The target is tRNA (adenine(22)-N(1))-methyltransferase.

Target sequence: MKLSERLQKIASLVTSNSTIADIGTDHGYIPIYLLRNNIINFAIAADINKGPLENAKKEVKANALQDKVDLRLGSGLKVIKKGEVEEVIIAGMGGVLISDIIRDSIEVAKSLNKMILQPMQSSSNLRKYLIDNGFSILDEVLVKEEFRIYEIIVAKYTGNQEFIEDEIYYEIGKKLIENKDPLLLELIDKRINEYKRVLHKIEGLSGDEIENKKVECMNKINKFEEMKKYAS

Starting nanobody, numbered sequentially along the chain: QLQLVETGGGLVKPGGSLRLSCVVSGFTFGSYMDAWVRQAPGKELEWVSDIFEDVNFIYYADSVKGRFTISTDNAKNTLYLQMSSLKPEDTAVYYCAREVWDDVTEETYWGQGTQVTVSS

Here is the predicted structure of the unmutated complex.
Amino acid sequence: MKLSERLQKIASLVTSNSTIADIGTDHGYIPIYLLRNNIINFAIAADINKGPLENAKKEVKANALQDKVDLRLGSGLKVIKKGEVEEVIIAGMGGVLISDIIRDSIEVAKSLNKMILQPMQSSSNLRKYLIDNGFSILDEVLVKEEFRIYEIIVAKYTGNQEFIEDEIYYEIGKKLIENKDPLLLELIDKRINEYKRVLHKIEGLSGDEIENKKVECMNKINKFEEMKKYAS
Amino acid sequence: QLQLVETGGGLVKPGGSLRLSCVVSGFTFGSYMDAWVRQAPGKELEWVSDIFEDVNFIYYADSVKGRFTISTDNAKNTLYLQMSSLKPEDTAVYYCAREVWDDVTEETYWGQGTQVTVSS
Repeated sequence: MKLSERLQKIASLVTSNSTIADIGTDHGYIPIYLLRNNIINFAIAADINKGPLENAKKEVKANALQDKVDLRLGSGLKVIKKGEVEEVIIAGMGGVLISDIIRDSIEVAKSLNKMILQPMQSSSNLRKYLIDNGFSILDEVLVKEEFRIYEIIVAKYTGNQEFIEDEIYYEIGKKLIENKDPLLLELIDKRINEYKRVLHKIEGLSGDEIENKKVECMNKINKFEEMKKYAS
Repeated sequence: QLQLVETGGGLVKPGGSLRLSCVVSGFTFGSYMDAWVRQAPGKELEWVSDIFEDVNFIYYADSVKGRFTISTDNAKNTLYLQMSSLKPEDTAVYYCAREVWDDVTEETYWGQGTQVTVSS
């Protein structure tokens, strides 16, 4: 079995010999990979939809792993009992949805040794939720797949709230800067281009809200241009 | 190939509500911003709403502000338009669109459209 670059990076962050749950599993690729390579001995694979779980069931059977994977139908972390697993993977979802999953099962989330989170967008909302609610961001890493940069955030409940001196650090995580991630400058450029795209979209419009948005975008662009200078 | 398919159109009385859905299939390469665009009979295209969640950008045309809500469900790769307090003037073909760009190219992908008719 060969994982995509994104899934391989996620799998590489799992602690050896941990018990894990893969939330929103599609085909069960990550649990199967980890089991086949003896990185873990047991996994829960969960999805709210029957289709993805049937796909996962077929892949588990094809790999003769039926006794090592528990397939669960249900929403987010609600299918996981507090303390049942050490680590969870929540990947391929929007950052707001990931935050909602954590919030809706906060006692399960607080019991975990590690959460490996891969938002498809709204990563800043996810970072803000985590930090505001006593989760520490332990690590971050970028991975590129077919022109898209994916963000992976590793978090754990610590009860401590990190002070964030500028909201731009919700949009570009401090761990990426500390680690000098090789894709960091490209991600910063992508953020700048996104704000420039918004400016272009609204350039012919007027009104107080529009002018406020123009100022906001220009300020963000300036801050990210400065970030490129100290992030290299 | 990137494909967009709208559903949820239909006939509704003034004051009613509809929810349009746009399922996006295929891989999206690069950055993207999603939109709902409508064309009323004999009129030009009107950009109704845009969403670019990564930068907290949502735009509504004045004609629909306060009545329509754009949203996404990325687990299902679906864009929504919740329409409420519908007026006869909202009668149009509604298209979803994804604007995609990278350093060197940009392109807009369109759905086939879904008819919304608001009448007594």

All structures and binding effects described here are computed predictions, not experimental measurements.

## Variant 1

Q: What does D50E/F57M, in the binder's CDR2, do to the starting design?

A: It is predicted to destabilize the complex severely. Binder Asp50 normally forms a salt bridge with target Lys201, while binder Phe57 rests against target Val198, Lys201, Ile202 and Lys213. The variant cannot be placed reliably, and the effects of the two changes cannot be separated.

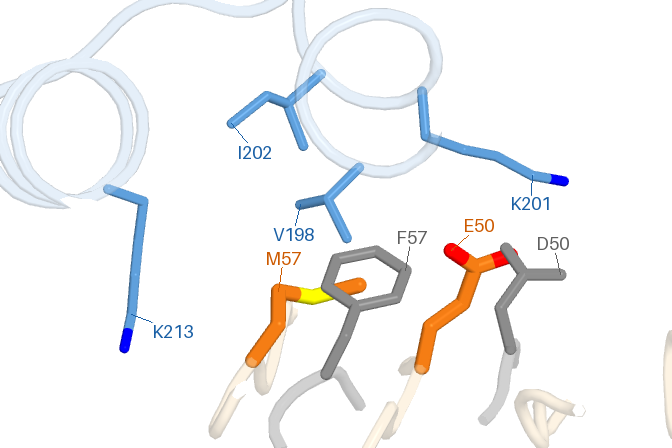
D50E/F57M near target Val198, Lys201, Ile202 and Lys213, with old side chains gray, new ones orange and target residues blue. Here and below, any dashes link polar atoms that lie close in one sampled model; the description keeps to bonds found in a majority of the models.

## Variant 2

Q: How does G30A/D54A, spanning CDR1 and CDR2, compare with the start?

A: Predicted stability is essentially unchanged, so the start is retained. Binder Ala30 gains contact with target Arg148. Removing binder Asp54 relieves a like-charge pairing with target Glu194 but sacrifices a hydrogen bond to the target's Ser122 backbone. Binder Glu99 also loses its salt bridge to target Lys201. Gains and losses may cancel.

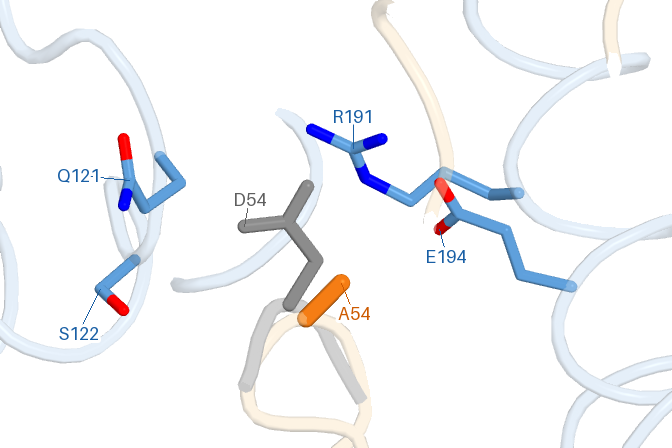
D54A beside target Gln121, Ser122, Arg191 and Glu194.

## Variant 3

Q: What happens when F57E puts an acid in CDR2?

A: The prediction is a strongly destabilized complex, with no dependable binding geometry. The binder's Phe57 ring lies among target Val198, Ile202, Lys201 and Lys213. Although the lysines might seem to welcome glutamate, their long hydrocarbon stems probably join the valine and isoleucine in favoring a nonpolar partner.

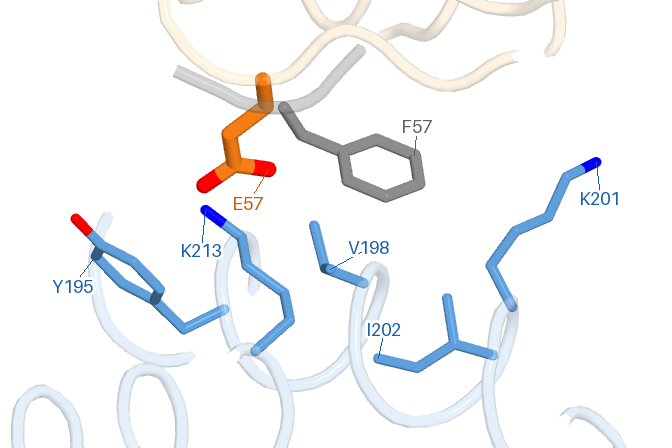
F57E overlaid on the earlier pose, with target Tyr195, Val198, Lys201, Ile202 and Lys213.

## Variant 4

Q: How does F57L, an aliphatic replacement at the same position, fare?

A: It too is predicted to destabilize the complex greatly. The binder's placement is uncertain, so leucine's contacts are unknown. Hydrophobicity alone appears insufficient: the target patch around Val198 and Ile202 may need the size and flat face of an aromatic ring.

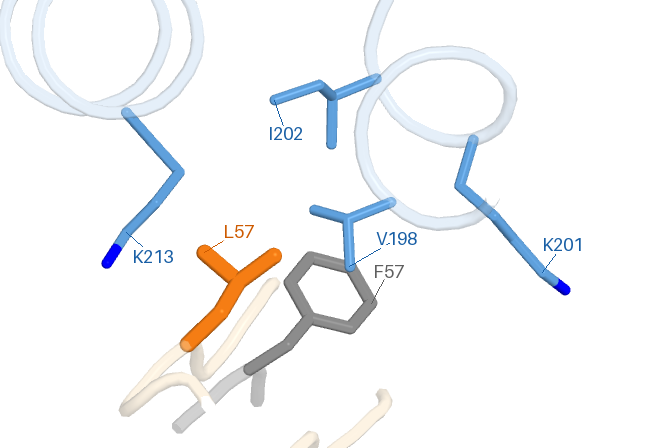
F57L with target Val198, Lys201, Ile202 and Lys213.

## Variant 5

Q: What is the effect of V55E, also in CDR2?

A: A large destabilization of the complex is predicted. Binder Val55 sits against target Tyr195, whereas the glutamate variant finds no convincing fit. A longer, charged side chain probably pays heavily for shedding water beside this aromatic ring.

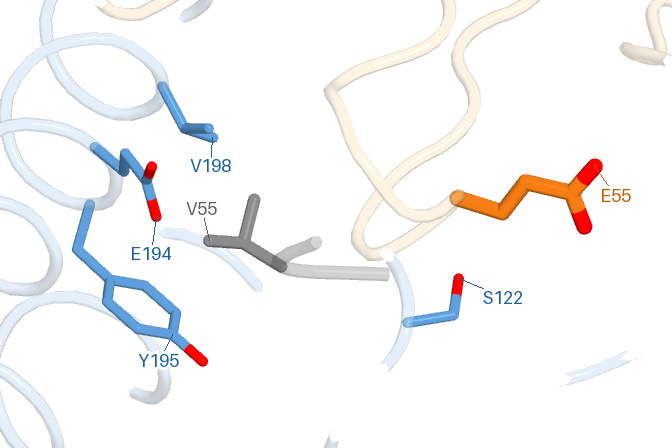
V55E overlaid on the earlier pose, with target Ser122, Glu194, Tyr195 and Val198.

## Variant 6

Q: What follows from F52N/N56S, which shrinks two CDR2 side chains?

A: The pair is predicted to destabilize the complex sharply, leaving the start as the best design so far. Binder Phe52 covers target Glu194 and Val198, and binder Asn56 hydrogen-bonds through its backbone to target Lys213. Serine could keep a backbone bond, making the missing ring a plausible cause, but neither change is isolated and the variant's geometry is unreliable.

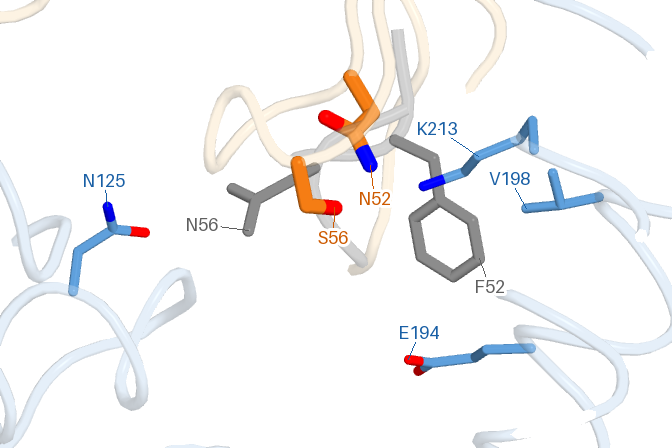
F52N/N56S near target Asn125, Glu194, Val198 and Lys213.

## Variant 7

Q: F29P/D103P places prolines in CDR1 and CDR3. How does the complex respond?

A: The prolines are predicted to stabilize it, and both are carried forward. Where binder Phe29 touched target Glu146, Pro29 meets target Met120 and makes a backbone hydrogen bond to target Arg148. Binder Asp103 only grazed target Asn193, but Pro103 lies against target Phe147, a typical pairing of proline with an aromatic ring. Elsewhere, binder Met33 reaches target Val198, while binder Glu106 loses its salt bridge to target Arg197. Either proline could supply the gain.

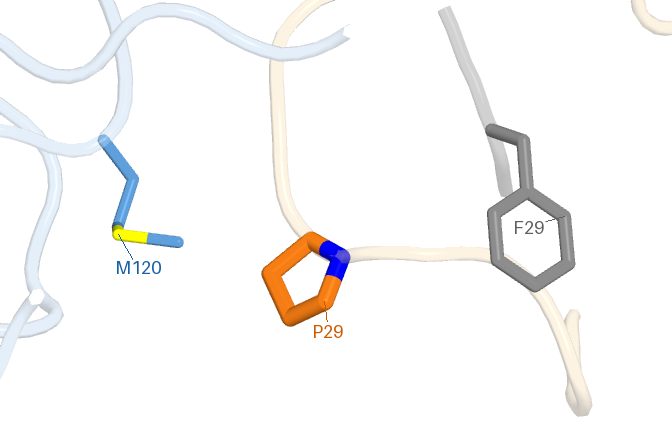
F29P beside target Met120, with the old binder overlaid on the new pose.

## Variant 8

Q: What does adding V100W in CDR3 do?

A: This change is predicted to destabilize the complex and is dropped. Binder Val100 brushes target Arg197, and the larger tryptophan makes no lasting target contact. So small a contact loss does not readily explain the result.

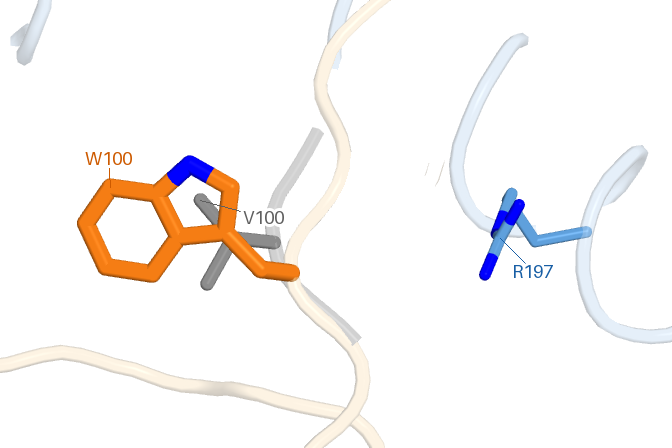
V100W near target Arg197.

## Variant 9

Q: How does Y59H/E99R, in CDR2 and CDR3, compare with the best design so far?

A: It is predicted to destabilize the complex heavily. Binder Tyr59 leans on target Leu205 and Ile210, which histidine scarcely reaches. Binder Glu99 forms a salt bridge with target Lys201, whereas arginine brings a like charge there. Binder Asp50 also loses its packing against that lysine. Repulsion and poorer nonpolar contact may both contribute.

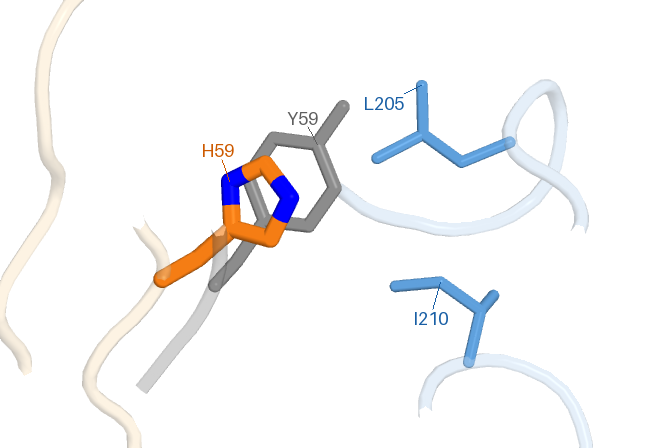
Y59H with target Leu205 and Ile210.

## Variant 10

Q: What comes of D102N/E106D, two conservative changes in CDR3?

A: Together they are predicted to stabilize the complex, and both are kept. Neither original binder residue holds a steady target contact in the preceding best design. Now Asn102 sits against target Phe147, and Asp106 forms a salt bridge with target Arg197. A neutral amide may suit the ring better, and the shorter acid may be better positioned, though their separate contributions are unknown.

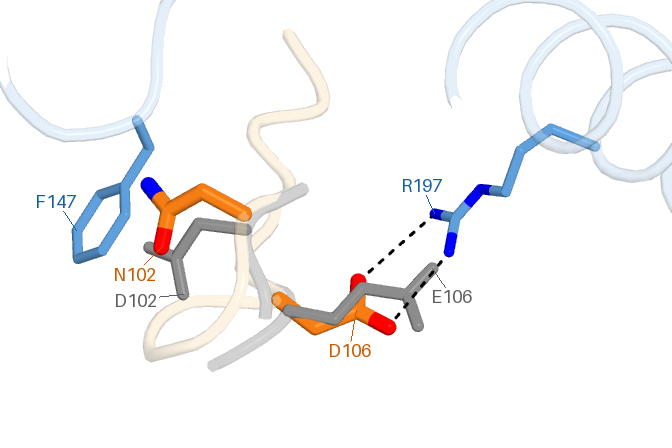
D102N/E106D with target Phe147 and Arg197.

## Variant 11

Q: What happens when P29D replaces the CDR1 proline with an acid?

A: Aspartate is predicted to stabilize the complex and joins the best design so far. Binder residue 29 leaves target Met120 and Arg148 to lie against target Phe147 and hydrogen-bond to its backbone. Binder Phe27 gains contact with target Glu146 and Arg148, and binder Ser31 hydrogen-bonds to target Glu194. These gains apparently outweigh both the like charge of target Glu146 near the new acid and some packing lost by binder Thr28, Ser31 and Asp50.

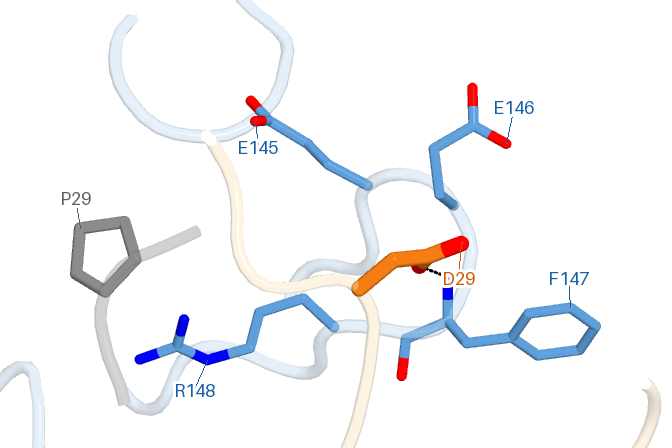
P29D near target Glu145, Glu146, Phe147 and Arg148, with the old binder overlaid on the new pose.

## Variant 12

Q: How does D50W/N56Q, which enlarges two CDR2 side chains, fare?

A: The complex is predicted to be about as stable as before, and the changes are not adopted. Binder Trp50 trades the salt bridge with target Lys201 for packing against that lysine and Ile202, perhaps an even exchange. Binder Gln56 keeps the backbone hydrogen bond to target Lys213. Nearby, binder Val55 gains contact with target Glu194 and Val198, while binder Asp54 approaches the like-charged Glu194.

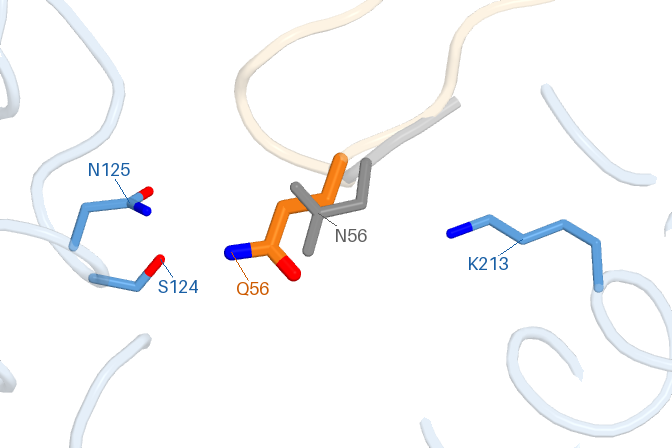
N56Q with target Ser124, Asn125 and Lys213.

## Variant 13

Q: What is the effect of D29K/D106S, which removes acids from CDR1 and CDR3?

A: Destabilization of the complex is predicted. Binder Lys29 only skims target Glu146 and Phe147, without aspartate's hydrogen bond. Binder Ser106 reduces the salt bridge with target Arg197 to a hydrogen bond, and binder Met33 loses contact with target Lys201. Any of these losses could matter.

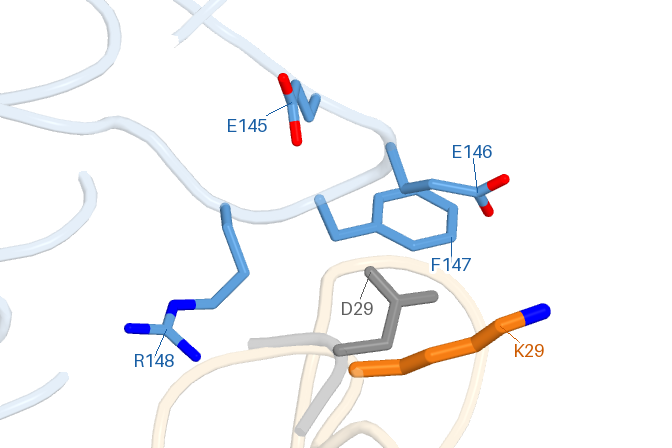
D29K beside target Glu145, Glu146, Phe147 and Arg148.

## Variant 14

Q: What does D29K do by itself?

A: Alone, it is also predicted to destabilize the complex, so binder Asp29 stays. Lysine might be expected to pair with target Glu146, but again hardly reaches it or Phe147. Close fit and the hydrogen bond to the target's Phe147 backbone seem to matter more here than complementary charge.

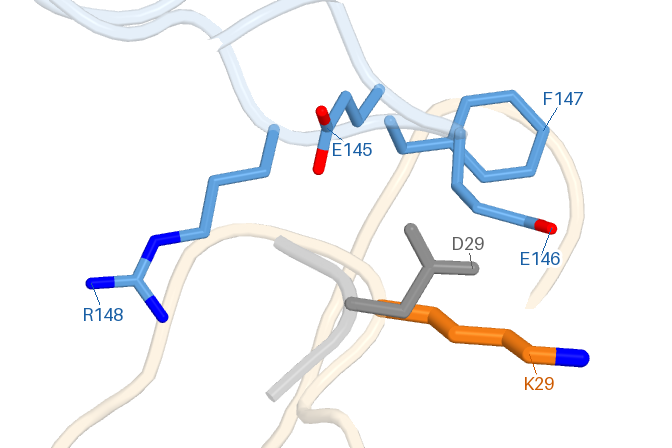
D29K with target residues Glu145 through Arg148.

## Variant 15

Q: How does the complex respond to M33Q/D54Y in CDR1 and CDR2?

A: This variant is predicted to destabilize it greatly. Binder Met33 rests on target Lys201, while glutamine finds no steady partner. Binder Asp54 touches target Gln121 and hydrogen-bonds to the Ser122 backbone, whereas tyrosine lies against target Glu194. Binder Phe52 shifts from that glutamate to target Lys201, binder Val55 gains target Val198, and framework Asn74 loses target Gly94. The bulky ring may displace its neighbors, but either change could be responsible.

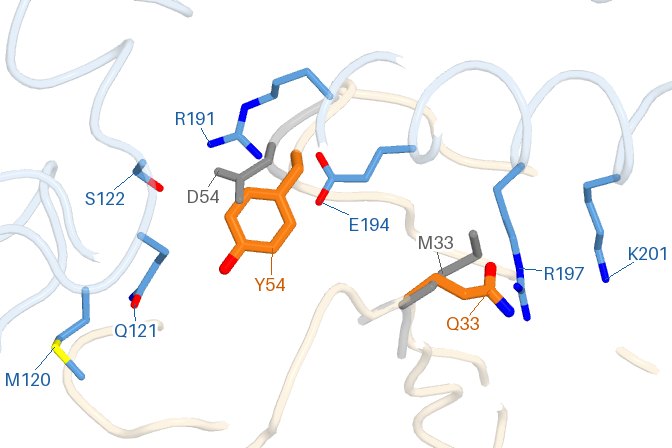
M33Q/D54Y amid target residues including Gln121, Ser122, Glu194 and Lys201.

## Variant 16

Q: What results from N56S/N102D, which alters CDR2 and restores an original CDR3 residue?

A: The complex is predicted to be strongly destabilized, and neither change is kept. Binder Ser56 retains the backbone hydrogen bond to target Lys213, but binder Asp102 loses asparagine's contact with target Phe147. In CDR1, Phe27 leaves target Glu146 and Arg148, and Asp29 loses its hydrogen bond to target Phe147. The added charge may unsettle the hold on this acidic target loop, although a role for N56S cannot be excluded.

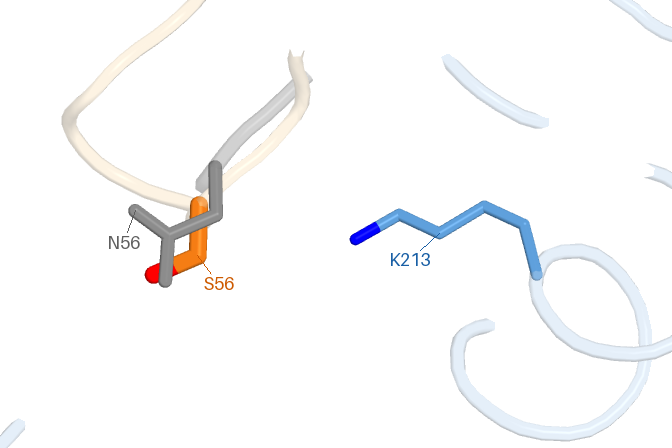
N56S beside target Lys213.

## The overall best design

Variant 11 ranks best, carrying F29D/D102N/D103P/E106D relative to the start, and is predicted to form a far more stable complex with a confidently modelled interface.

Final sequence: QLQLVETGGGLVKPGGSLRLSCVVSGFTDGSYMDAWVRQAPGKELEWVSDIFEDVNFIYYADSVKGRFTISTDNAKNTLYLQMSSLKPEDTAVYYCAREVWNPVTDETYWGQGTQVTVSS

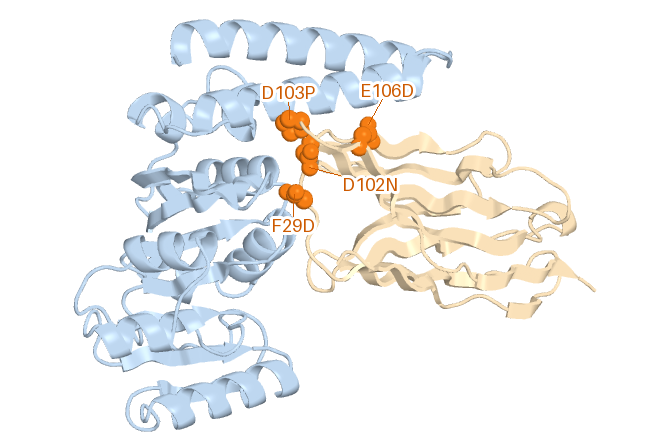
The whole final complex, with the target pale blue, the binder pale orange and side chains that differ from the start as orange spheres.

## What this target wants

Along the target helix spanning Glu194 to Ile202, the predictions favor nonpolar CDR2 side chains: Phe52, Val55 and Phe57, with Tyr59 reaching target Leu205. The evidence is clearest at binder position 57, where even leucine falls far short, and at 55, where glutamate is strongly disfavored.

Target Arg197 and Lys201 are met by acids at binder positions 50, 99 and 106, although tryptophan at 50 is tolerated alongside N56Q. Binder Met33 and Trp101 add packing against these basic residues.

Around target Phe147, the predictions favor binder Asp29 for hydrogen bonding to the backbone, and uncharged Asn102 and Pro103 for packing. Binder Asp54 similarly reaches the backbone of target Ser122.

The changes to avoid on their own evidence are F57E, F57L, V55E, D29K and V100W. Paired variants also caution against losing the binder's ring at 52, reversing the charge at 99, adding bulk at 54 or returning an acid to 102.